Interviewer: One glutamate, midway along a helix, seems to sit at the centre of this site. The target is bacterial molybdopterin-guanine dinucleotide biosynthesis protein B, possibly only one domain of it, and the binder is a nanobody. Here are the two chains, each numbered straight through from its first residue.
Target: MAEYEEKLKIIVVSGSHSNIGKTTVLRNIQAKLQPLSAVAIKIGHRPMNADKPEKFFSNIQEGMQYIESIGQSGNTEFLLIESNSILNHLEPDLVVFLKGKDQPEKDSAGIARPKADIIVDENFDYSAAAGICAEKTGVKSIADALLEQYEYLYG
Starting binder: DVQLQESGGGSVQAGGSLTLSCTASGLDLNLYSVGWYRQAPGKERELIATIYIAGFTYYKDSVQGRFIITRDNTGDNTKSTVTLQMNRLKPEDTAVYYCNTGPVVRKVDTWGQGTRVTVSS

Folding the sequences together gives this model.
């Protein structure tokens, strides 16, 4: 196993509530990354029969092992993770937190909110978000996916 | 806070052996690949051995066959230790040795104090 490049970028989409649109944002980000290679996974509590990303892990060890395998493959440029709790175990290149309206926050939101680089809330600033996306990932257009979710939630 | 702690360094004659240990507070090493690095005076820190989450190992050519990296997971999963057994030591192995998470999955941006290894002729 030769020395490999450390060029995998990791983006985490987190949020205040179940069903806040994390999966939708993750897919929209994946679309904005085309033609760059991107893989989407979910790590956390069991899904509620909603649309699934490519892979789901409820066991953190298995999730971390999968992340390792993706990084070692050299075939993937971006890994997109839907998770609040993963932020206790890794430091992504970009953390996005989706804030919903008028609903109790999940307990795990307390892990994710303080770590967010970008919060999609009523005060979302697209220009600032685009700058952060460019700086942290090299792909400014990720912010367009966030703007779409902002408009859905607050528009 | 996450802190890496290295131990087991010392002075030995060429041909001797040492075993280094790596522990962490605030972090479960079993969830990460773990690397041993070394830094000789005036040189850049270099990765010399890795143990991956899946259990595979990597060795830099200069240490292959002489150094063995392992995980010790006996008992408590919050007290995992990663060791580096160093055999047939050479004067050019003289360095400060560090452990850290990496190279694939990273949690820690800071380094421990390291453990010094001196190999005399």
């Amino acid at each position: 196993m030769a020395e490999y490049e450390e060029k995998l970028k990791i983006i985490v989409v987190s949020g205040s509530h179940s069903n806040i649109g994390k999966t939708t944002v993750l897919r929209n980000i994946q679309a904005k990354l085309q033609p760059l290679s991107a893989v989407a996974i979910k790590i956390g509590h069991r899904p509620m029969n909603a649309d699934k990303p490519e892979k789901f892990f409820s066991n953190i060890q298995e999730g971390m092992q999968y992340i390792e395998s993706i990084g070692q493959s050299g075939n993937t440029e971006f890994l997109l993770i839907e998770s609040n709790s993963i932020l206790n175990h890794l430091e992504p290149d970009l953390v996005v937190f989706l804030k919903g309206k008028d609903q109790p926050e999940k307990d795990s939101a307390g892990i994710a909110r303080p770590k967010a680089d970008i919060i999609v809330d009523e005060n979302f600033d697209y220009s600032a978000a685009a700058g952060i996306c460019a700086e942290k990932t090299g792909v400014k257009s990720i912010a367009d996916a966030l703007l779409e979710q902002y408009e859905y939630l607050y528009g | 806070d996450v802190q890496l702690q290295e131990s087991g360094g010392g002075s030995v004659q060429a041909g001797g052996s040492l075993t280094l240990s790596c522990t962490a507070s605030g972090l479960d090493l079993n969830l990460y690949s773990v690397g041993w690095y070394r830094q000789a005076p005036g040189k850049e820190r270099e990765l010399i051995a890795t143990i991956y989450i899946a259990g595979f190992t990597y060795y830099k050519d200069s240490v292959q066959g002489r150094f063995i990296i392992t995980r010790d997971n006996t008992g408590d999963n919050t007290k995992s230790t990663v060791t580096l057994q160093m055999n047939r030591l050479k004067p050019e192995d003289t360095a400060v040795y560090y452990c850290n998470t990496g190279p694939v999955v990273r949690k820690v941006d800071t380094w421990g104090q390291g453990t010094r290894v001196t190999v005399s002729s």
Which glutamate is it, and what surrounds it?

Designer: It is the target's E68. In the starting model, binder residues Y52, I53, V104 and V105 pack against it, and the backbones of I53 and A54 hydrogen-bond to it. Around it lie the target's M64, Q65 and Q72, with I60 and Q61 further along the helix and H89 on a nearby loop. So the surface mixes greasy patches, polar groups and negative charge. Every structure we discuss, and every gain, loss or null result, is a computed estimate and not a measurement.

Interviewer: Start in CDR2, with the starting binder as the parent. Is A54S harmful or helpful?

Designer: Harmful, apparently: the mutant is predicted to bind less well, so the parent stays. A54 packs against the target's Q65, and its backbone hydrogen-bonds to E68. The mutant's placement can't be trusted, so its new contacts are unknown. Serine adds only a small polar group, and the contacts don't explain the loss.

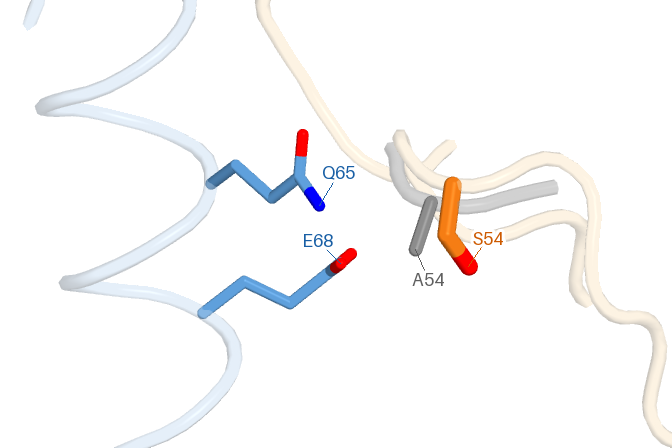
A54S beside target residues Q65 and E68, laid onto the parent's pose, with the old side chain gray, the new one orange and the target blue. Only one of the repeated predictions is pictured each time, with dashes for its possible hydrogen bonds; the text goes by what most predictions agree on, which may be fewer bonds.

Interviewer: Next, a double mutant, S33F/D109L, in CDR1 and CDR3. Any binding penalty?

Designer: Yes, a predicted penalty, and the parent is kept. S33 only brushes the target's E68, while D109 has no lasting contact. The model gives no reliable position for either new side chain. A large, greasy phenylalanine may suit the spot beside a charged glutamate poorly, but the two replacements came together, so the blame can't be divided.

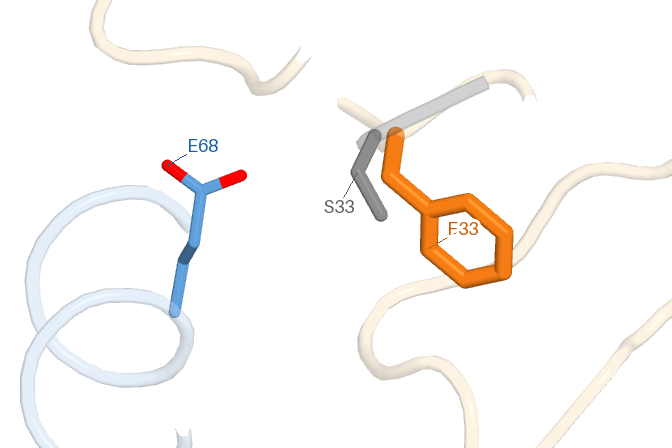
S33F near target residue E68, laid onto the parent's pose.

Interviewer: Up, down, or flat: binding after L31T/F56Y?

Designer: Down, and by a large margin in the prediction; the parent is unchanged. L31 in CDR1 packs on the target's I60, Q61 and H89, and F56 in CDR2 packs on M1. What replaces those contacts can't be read with confidence. Threonine is smaller and more polar than leucine, which probably costs greasy contact, though the share due to F56Y is unknown.

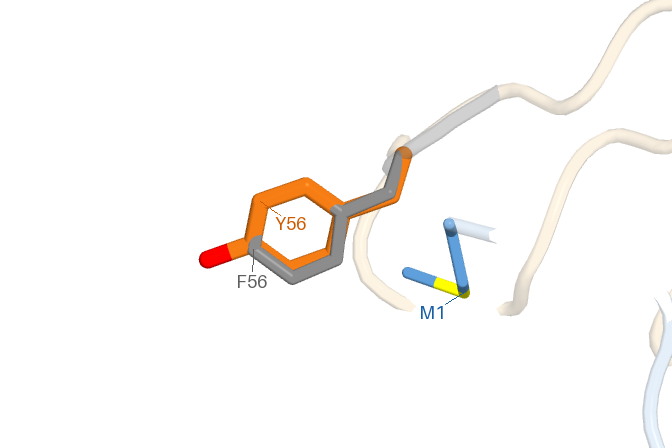
F56Y near target residue M1, laid onto the parent's pose.

Interviewer: Suppose A54Y/V105P were introduced into the binder. What would happen to its binding?

Designer: It would probably weaken severely, so the parent carries on. A54 packs on the target's Q65 and makes its backbone hydrogen bond to E68; V105, in CDR3, packs on E68 too. The mutant's interface is not resolved well enough to describe. Tyrosine is far bulkier than alanine and may crowd this close-packed spot, but V105P could be equally responsible.

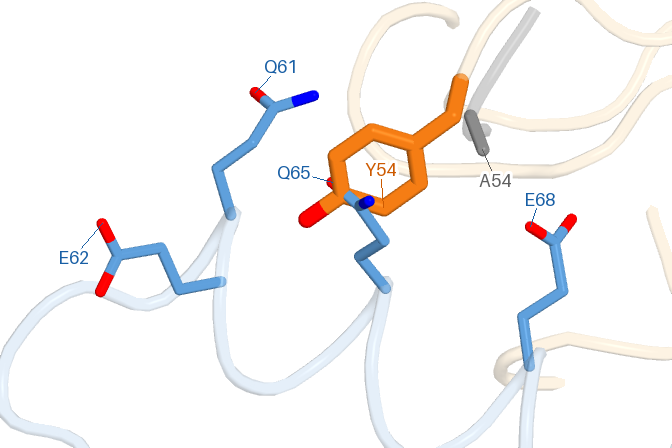
A54Y near target residues Q61, E62, Q65 and E68, laid onto the parent's pose.

Interviewer: State whether I53E is favourable or unfavourable for binding.

Designer: Unfavourable, with a large predicted loss. The parent keeps I53, which packs on the target's M64, Q65 and E68 and hydrogen-bonds to E68 through its backbone. No dependable pose emerges for the mutant. The likely reason is charge: the replacement swaps a greasy side chain for a negative one, next to a negative target residue.

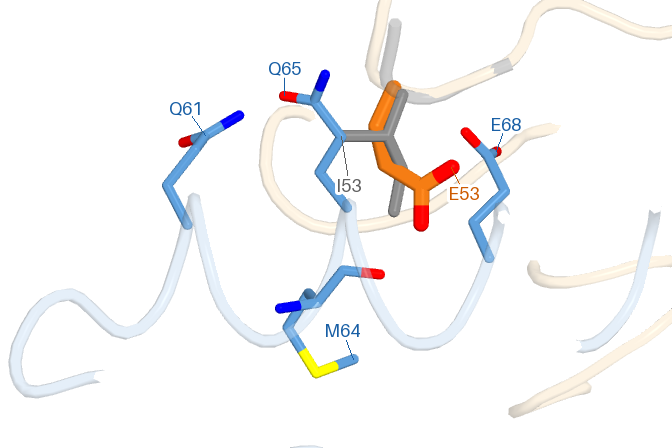
I53E near target residues Q61, M64, Q65 and E68, laid onto the parent's pose.

Interviewer: Before I put R106N on the order sheet, tell me: does it hurt binding to the target?

Designer: Yes, predicted binding suffers badly, and R106 stays in the parent. That is a big effect for a CDR3 residue that only grazes the target's L90 and E91. The mutant's own contacts remain uncertain. Arginine's positive charge probably suits the negative E91, and asparagine has no charge to offer.

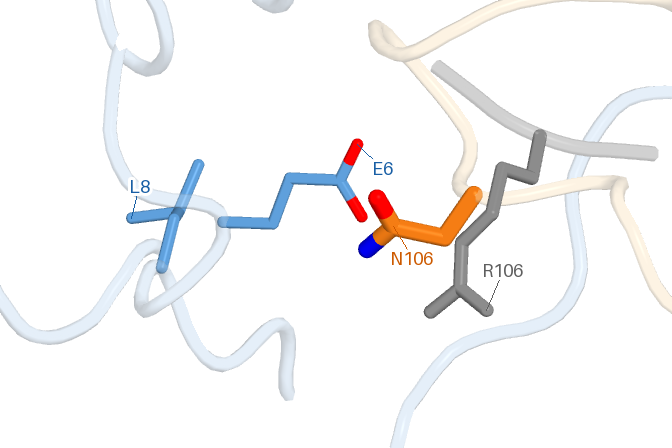
R106N with target residues E6 and L8, laid onto the parent's pose.

Interviewer: Back to CDR2. Is Y52W harmful or helpful?

Designer: Harmful, apparently, by a plain predicted margin, so the parent holds. Y52 packs on the target's M1, E68 and Q72. Where the tryptophan settles is unclear. Both side chains are aromatic, so the greater bulk of tryptophan may be what fits badly.

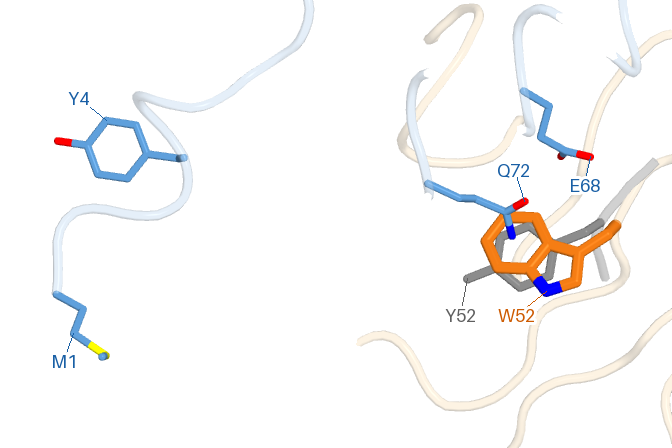
Y52W near target residues M1, Y4, E68 and Q72.

Interviewer: Any binding penalty from Y58K, also in CDR2?

Designer: None; it's a predicted bonus, and the mutant becomes the new parent. Y58 hardly reaches the target's M1, whereas K58 packs against it. The model also loses the A54 backbone hydrogen bond to E68, so the gain comes despite a cost. Lysine's long, flexible chain can probably lie along the methionine while its charge stays in water.

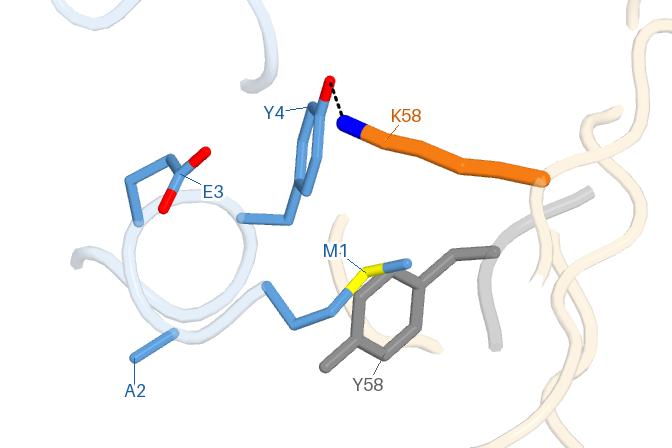
Y58K near target residues M1, A2, E3 and Y4.

Interviewer: With K58 in the parent, up, down, or flat: binding after V105I?

Designer: Flat, as predicted, so V105 is retained. In this parent V105 packs on the target's I67; I105 reaches M64, I67 and E68. Isoleucine is only slightly larger and just as greasy, which may be why the extra contact brings no visible gain.

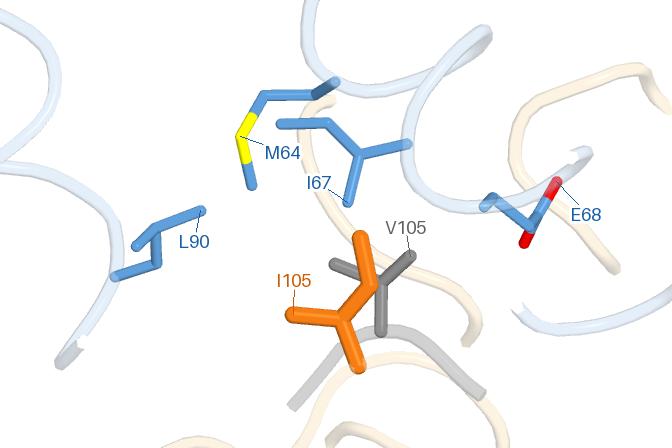
V105I near target residues M64, I67, E68 and L90.

Interviewer: Suppose K58F were introduced. What would happen to binding?

Designer: It would probably weaken, so K58 stays in the parent. Lysine's packing on the target's M1 disappears, and F58 finds no lasting contact of its own. With tyrosine also ranking below lysine here, the position seems to prefer a flexible charged chain to an aromatic ring.

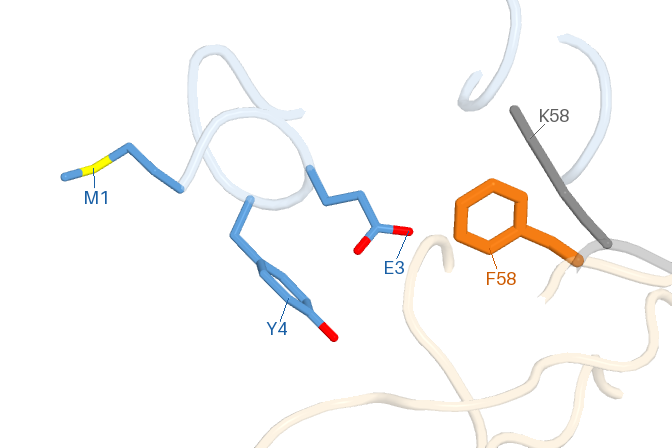
K58F near target residues M1, E3 and Y4.

Interviewer: State whether Y32F/V105L is favourable or unfavourable for binding.

Designer: Unfavourable, by a large predicted margin; neither replacement is kept. Y32, in CDR1, packs on the target's M64 and H89, and its side chain hydrogen-bonds to the backbone of H89. V105 packs on I67. The mutant's contacts can't be assigned. Phenylalanine lacks the hydroxyl needed for that hydrogen bond, a plausible cause, but V105L may contribute.

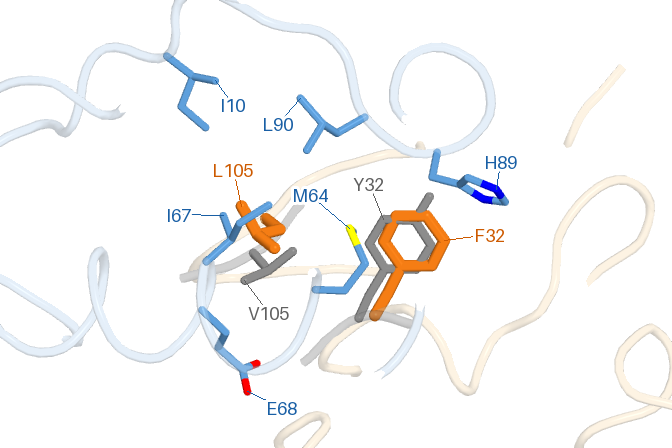
Y32F and V105L near target residues I10, M64, I67, E68, H89 and L90.

Interviewer: Before I put F56S on the order sheet, does it hurt binding?

Designer: No, it's predicted to help, and S56 joins K58 in the parent. The contacts don't explain why. In the K58 parent, F56 no longer has a steady target contact, and neither does S56. The model even loses K107's packing on the target's H89.

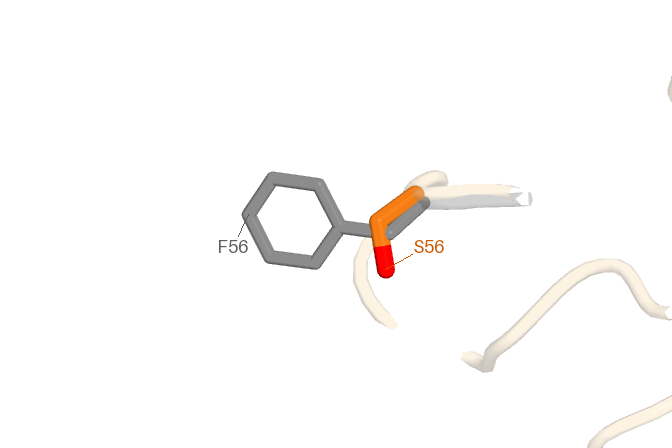
F56S, with no target residue close enough to be drawn.

Interviewer: The parent has changed, so V105I deserves another look. Harmful or helpful?

Designer: Neither, apparently; predicted binding is about the same, and V105 remains. It now packs on the target's I67 and E68, and I105 adds M64. As before, one similar greasy side chain seems to do as well as the other.

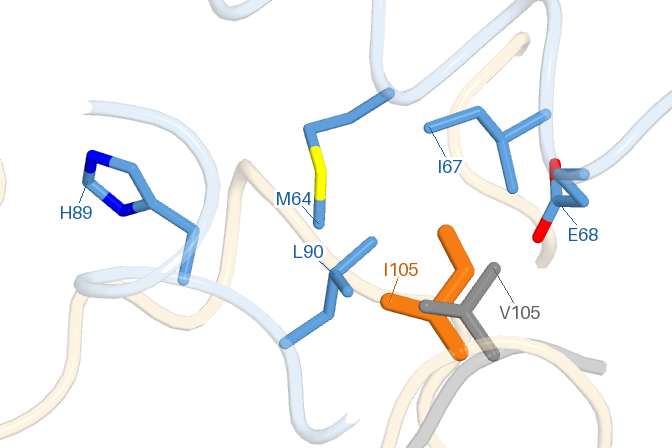
V105I near target residues M64, I67, E68, H89 and L90.

Interviewer: Any binding penalty from Y32F/S33D, both in CDR1?

Designer: Yes, a heavy one in the prediction, so the parent is unchanged. Y32 packs on the target's M64 and hydrogen-bonds to the backbone of H89; S33 lightly touches E68. The mutant's arrangement is too uncertain to interpret. Losing the hydroxyl and placing a negative aspartate near E68 could each hurt, and this pair can't separate them.

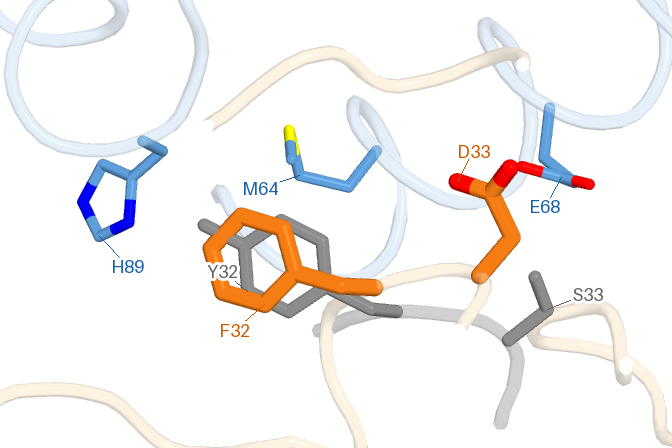
Y32F and S33D near target residues M64, E68 and H89.

Interviewer: Up, down, or flat: binding after S33G/A54S?

Designer: Up, by prediction, and both replacements enter the parent. G33's backbone now hydrogen-bonds to the target's E68, where S33 had made only slight contact. S54 just grazes Q65 and E68, less than A54's packing on Q65. The whole pose shifts: V105 leaves E68, and D109 comes close to E91, negative facing negative. The new hydrogen bond may be the benefit, especially as A54S alone looked worse in the starting binder, but that was a different parent, so the credit stays shared.

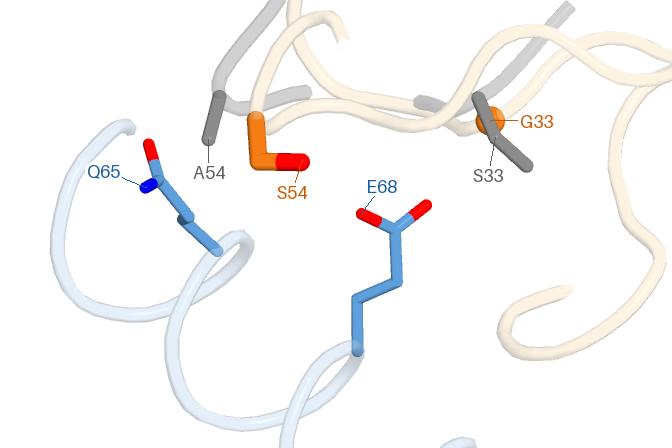
S33G and A54S near target residues Q65 and E68.

Interviewer: So which design comes out on top?

Designer: That last mutant, carrying S33G, A54S, F56S and Y58K. It is predicted to be far better than the starting binder, with moderate confidence in its modelled interface.
Final binder: DVQLQESGGGSVQAGGSLTLSCTASGLDLNLYGVGWYRQAPGKERELIATIYISGSTKYKDSVQGRFIITRDNTGDNTKSTVTLQMNRLKPEDTAVYYCNTGPVVRKVDTWGQGTRVTVSS

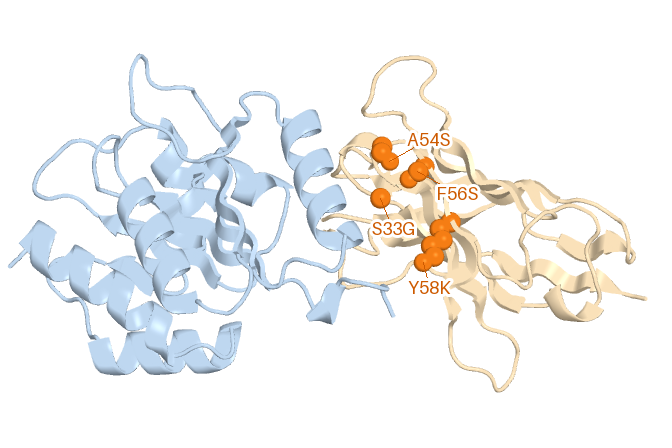
The whole final complex, with the target pale blue, the binder pale orange and the side chains that differ from the start as orange spheres.

Interviewer: What, then, does this target want from a binder?

Designer: The predictions favor a greasy, close-fitting core around E68, with few negative charges nearby. I53 is the clearest case: keep it greasy, since glutamate there looks very costly. Y52 packs on E68 and Q72, and tryptophan is no substitute. V105 can be valine or isoleucine; leucine and proline appeared only in losing pairs, so they are doubtful, not excluded.

In CDR1, L31 supplies greasy contact to I60 and Q61, and Y32 offers both a ring and a hydroxyl for H89. Both are best kept, though the evidence comes only from double mutants. Position 33 seems to want something small, with glycine in the best design; phenylalanine and aspartate both sat in losing pairs.

At the edges, the predictions favor lysine at 58 over either aromatic tried, and arginine at 106, near E91. Serine at 56 is preferred for reasons the contacts don't show. Position 54 should probably stay small, but whether alanine or serine is better may depend on its surroundings. D109, now close to E91, is a possible weak point that no single replacement has tested.